Side-chain swaps in a nanobody against a gamma-glutamylcyclotransferase family protein

The target is a gamma-glutamylcyclotransferase family protein from a Vulcanimicrobiota bacterium.

Target sequence: MADAASWAHERDPERALLFIYGSLMRGFELYHYMMGATFIGQGRVQGTLVSLGRYPGLIAGAGDVHGELYQLEDPAQLEALDDLEEYDPERPEQSEYTRTEREIRLDDGRTCSAWVYIYNSDTKDCPVIVSGDWHRRGSIPSAP

Starting nanobody, numbered sequentially rather than by an antibody scheme: EVQLVESGGGLVQAGGSLRLSCVASGITVSFYFAAWYRQPPGNERDWVATIFGDKTFYADSVKGRFTVSRDNAKNTLYLQMNSLEPEDTATYYCWDFKRKIWGQGTLVTVSS

All structures and effects described here are computed rather than measured, and real binding may differ.

Round 1. In silico, the K100A variant's affinity declines steeply relative to the template, meaning the best design so far, here the starting nanobody. In the binder's CDR3 loop, Lys100 lies against target Asp83 and hydrogen-bonds to its backbone. With alanine, the binder cannot be placed reliably on the target. A methyl group offers neither the reach nor the positive charge that presumably suits this acidic helix residue, and Lys100 stays.

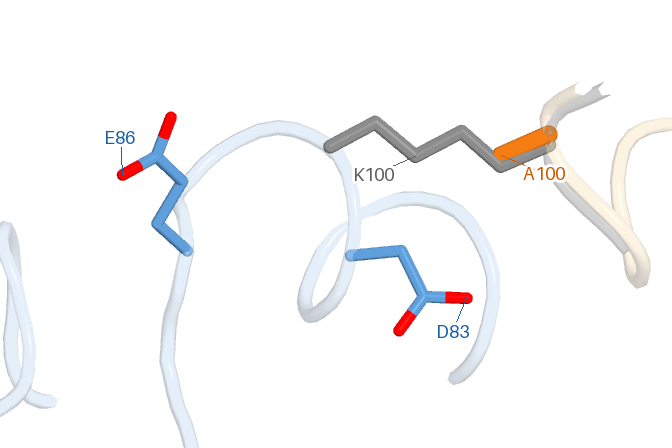
K100A is overlaid on the template's pose near target Asp83 and Glu86, with the old side chain gray, the new one orange and target residues blue. Only one of the repeated predictions is pictured each time, with dashes for its possible hydrogen bonds; the discussion ignores those that don't recur across predictions.

Round 2. If Y32I and F33V are made together, binding to the target is likely to be much poorer. Both positions are in CDR1, where Tyr32 hydrogen-bonds to target Asp74 and touches Ala76, while Phe33 rests on the target's helical Gln77 and Ala80. The variant's binding geometry is uncertain. Smaller, branched side chains may cover this surface less well than rings, but the loss cannot be divided between the swaps. Neither is kept.

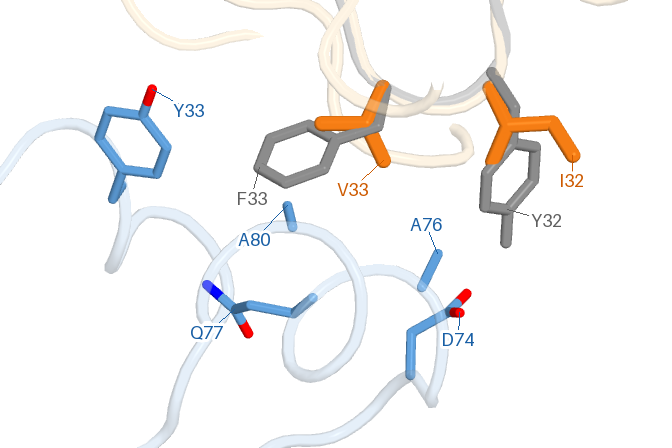
Y32I and F33V are overlaid on the template's pose beside target Asp74, Ala76, Gln77 and Ala80.

Round 3. With F57Y and F97R introduced, the binder's predicted affinity falls sharply. Phe57 of CDR2 meets the target loop at Met35 and Gly36, and Phe97 of CDR3 sits against target Tyr33 and Ala80. No dependable arrangement emerges for the variant. Putting a charge on a largely nonpolar patch could be costly, although the new hydroxyl at position 57 may also contribute. Both phenylalanines remain.

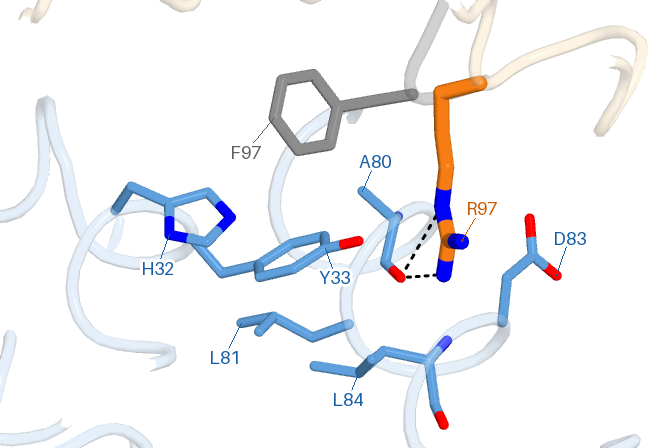
F97R is shown among target His32, Tyr33, Ala80, Leu81, Asp83 and Leu84.

Round 4. The F97T variant's modelled affinity probably sinks below the template's. The swap removes the ring that touches target Tyr33 and Ala80, and where threonine would sit is unresolved. A short, partly polar side chain seems a poor substitute for a broad hydrophobic one spanning these residues, a reading consistent with round 3. The template is unchanged.

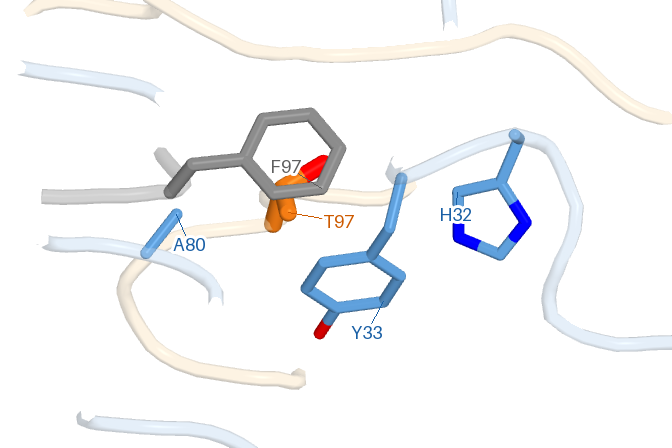
F97T is shown with target His32, Tyr33 and Ala80.

Round 5. Given Y32H and F52Y, the variant is expected to fall far short of the template in binding the target. Binder Tyr32 and the CDR2 residue Phe52 both lean on target Asp74 and Ala76, with Phe52 also reaching Gln77. The new contacts cannot be established. Histidine may be too short to preserve the hydrogen bond to Asp74, or the added hydroxyl may crowd the site. Both swaps are dropped.

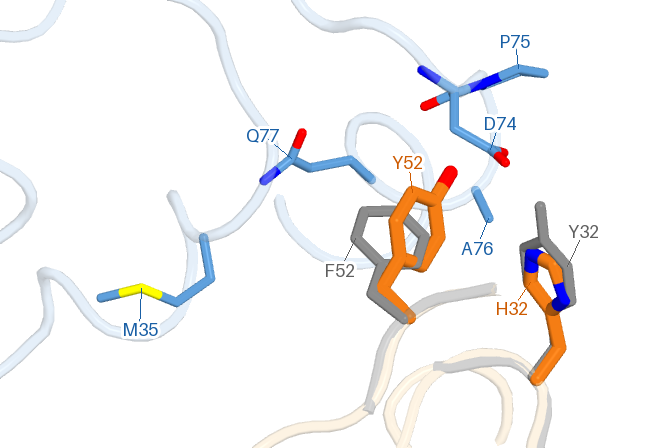
Y32H and F52Y are overlaid on the template's pose near target Met35, Asp74, Ala76 and Gln77.

Round 6. In silico, Y32G lowers affinity greatly relative to the template. Glycine removes both the hydroxyl that bonds to target Asp74 and the ring that covers Ala76, leaving no trustworthy picture of the complex. This single swap shows that binder Tyr32 matters in its own right, though extra flexibility in CDR1 may add to the loss. Tyrosine is retained.

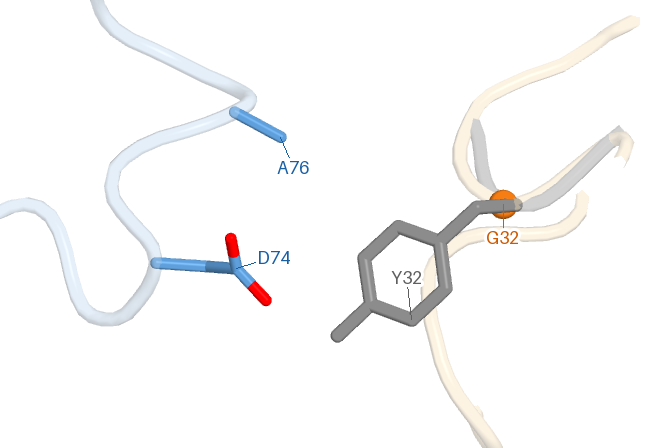
Y32G is overlaid on the template's pose beside target Asp74 and Ala76.

Round 7. If Y32N is made, binding is predicted to be far poorer. Asparagine can donate a hydrogen bond, as binder Tyr32 does to target Asp74, yet the variant finds no convincing placement. Polarity alone therefore appears insufficient. The tyrosine ring probably both supplies contact surface and holds the donor at a suitable distance, and it stays in the template.

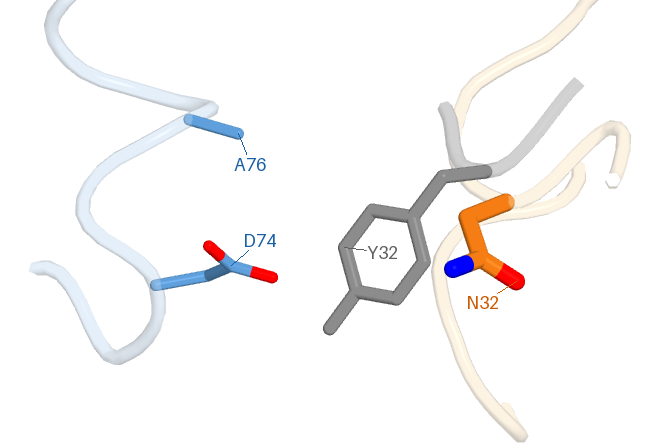
Y32N is shown with target Asp74 and Ala76.

Round 8. With F52V introduced, computed affinity drops by a wide margin. Binder Phe52 spans target Asp74, Ala76 and Gln77, where a loop leads into a helix, whereas valine's contacts remain uncertain. Valine is hydrophobic, but it is short and branches next to the backbone, so it may fail to reach this surface. The swap is discarded.

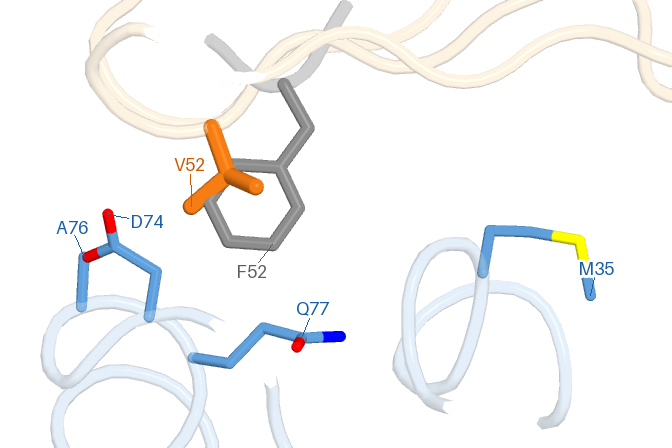
F52V is shown with target Met35, Asp74, Ala76 and Gln77.

Round 9. The F33H variant's predicted affinity probably sinks far below the template's. Binder Phe33 lies on target Gln77 and Ala80, and the histidine variant has no well-defined binding mode. Histidine keeps a flat ring, but a smaller and more polar one, which may be a poor partner for the methyl group of Ala80. It is not adopted.

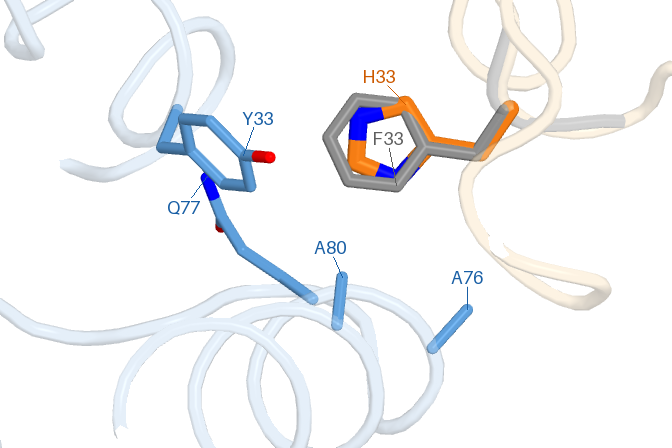
F33H is overlaid on the template's pose near target Tyr33, Ala76, Gln77 and Ala80.

Round 10. Given F33R, the variant is expected to bind much less well than the template. A flexible, charged chain replaces the ring against target Gln77 and Ala80, and its partners cannot be assigned with confidence. Although the target helix carries acidic Glu79 nearby, the result suggests that this position needs a broad ring more than a complementary charge. The template stands.

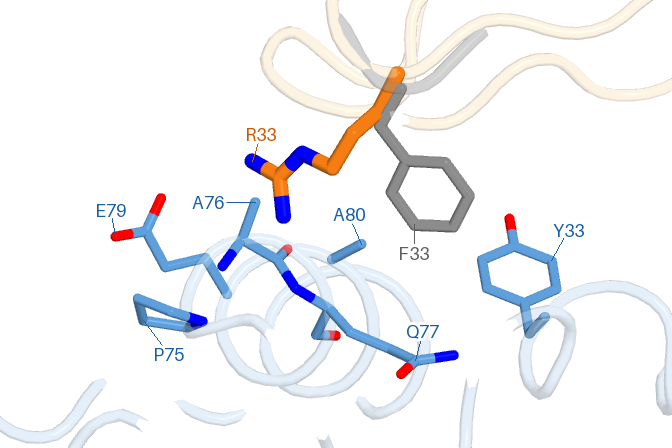
F33R is overlaid on the template's pose near target Ala76, Gln77, Glu79 and Ala80.

Round 11. In silico, the affinity of the variant carrying F52L and K55G improves over the template. Leu52 keeps contact with target Asp74 and Gln77 but gives up Ala76, which binder Phe33 now touches. Position 55, also in CDR2, makes no lasting target contact as either lysine or glycine. Leucine may reach farther than valine while leaving room for Phe33, or glycine may ease the loop's conformation. Neither swap can be credited alone, and both enter the template.

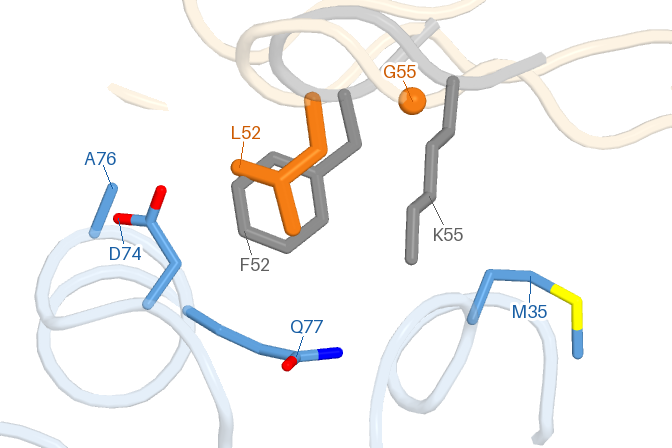
F52L and K55G are shown with target Met35, Asp74, Ala76 and Gln77.

Round 12. If L52I and F57Y are made, modelled binding is likely to be poorer than the new template's. Ile52 still meets target Asp74 and Gln77, and Tyr57 still meets Met35 and Gly36, so the contacts do not explain the decline. Isoleucine shares valine's branching near the backbone, but F57Y also appears in the unfavorable pair of round 3. Either could be responsible, and neither is carried forward.

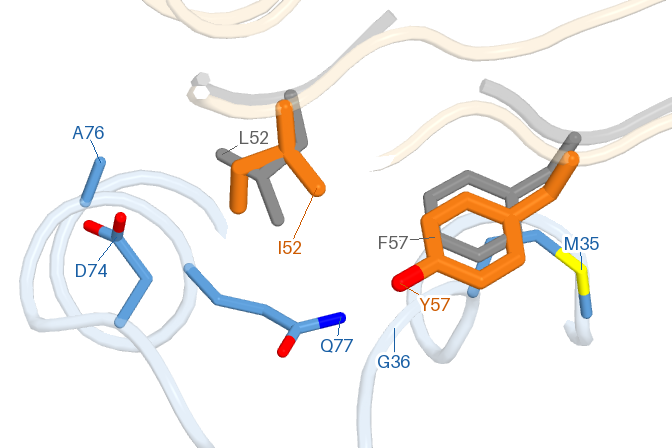
L52I and F57Y are shown with target Met35, Gly36, Asp74 and Gln77.

Round 13. With F33Y introduced, the binder's predicted affinity rises. Its new Tyr33 covers target Ala76, Gln77 and Ala80, just as phenylalanine does. Unlike valine, histidine and arginine, tyrosine preserves the six-membered ring, which plausibly explains why it fits. No new hydrogen bond to the target appears, so the source of the gain is unclear. The swap joins the template.

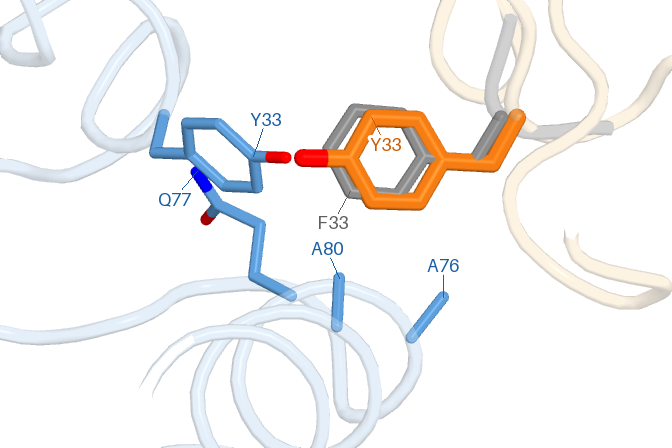
The binder's F33Y is shown with the target's Tyr33, Ala76, Gln77 and Ala80.

Round 14. The R99A variant's computed affinity probably rises above the template's. Neither arginine nor alanine at this CDR3 position touches the target consistently, so direct contacts offer no explanation. The effect may be indirect, perhaps through the shape of the loop that presents binder Phe97 and Lys100. Ala99 is carried forward.

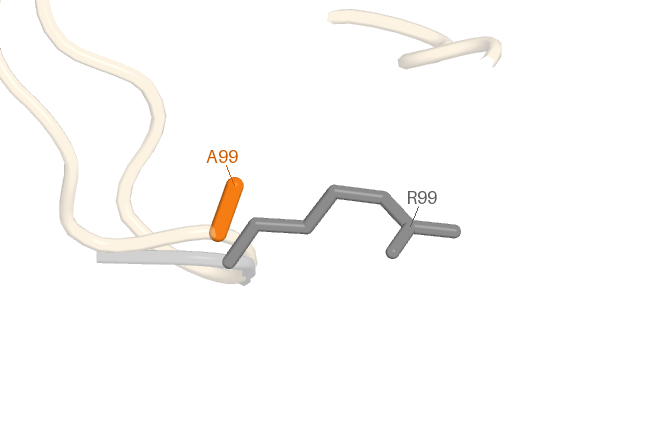
R99A is shown with no target residue near enough to be drawn.

Round 15. Given F57I, the variant is expected to fall far short of the template in binding. Ile57 keeps target Met35 but trades Gly36 for His32, and binder Thr50 and Leu52 gain contact with Met35. Meanwhile, the binder's framework Tyr37 loses both its hydrogen bond and its packing with target His32, and framework Trp47 parts from Met35. The new contacts apparently do not repay these losses, suggesting that the Phe57 ring helps keep the framework seated. The swap is rejected.

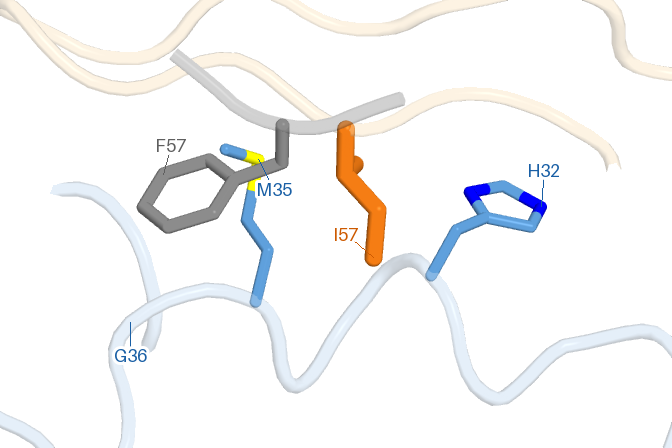
F57I is shown with target His32, Met35 and Gly36.

The best design is the template from round 14, which carries F33Y, F52L, K55G and R99A. It is predicted to bind far better than the starting nanobody, and its interface is modelled with confidence.

Final sequence: EVQLVESGGGLVQAGGSLRLSCVASGITVSFYYAAWYRQPPGNERDWVATILGDGTFYADSVKGRFTVSRDNAKNTLYLQMNSLEPEDTATYYCWDFKAKIWGQGTLVTVSS

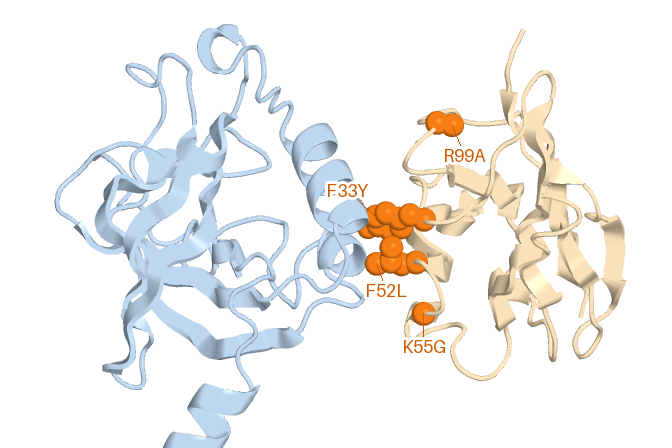
The whole final complex is shown with the target pale blue, the binder pale orange and side chains that differ from the start as orange spheres.

For this target, the predictions favor large aromatic side chains in the binder's CDR1: Tyr32 to hydrogen-bond to target Asp74, and tyrosine ahead of phenylalanine at position 33 to cover Ala76, Gln77 and Ala80. In CDR2, they favor Leu52 against target Asp74 and Gln77, tested only alongside Gly55, and Phe57 against target Met35 and Gly36. In CDR3, they favor Phe97 on target Tyr33 and Ala80, alanine over arginine at position 99, and the long, positive Lys100, which forms a salt bridge with target Asp83 in the final design. Framework Tyr37 and Trp47 complete the interface around target His32 and Met35, though neither is tested by a swap.

The predictions disfavor glycine or asparagine at binder position 32, histidine or arginine at 33, valine at 52, isoleucine at 57, threonine at 97 and alanine at 100. Evidence against the other rejected swaps is less direct, because they occur only in pairs.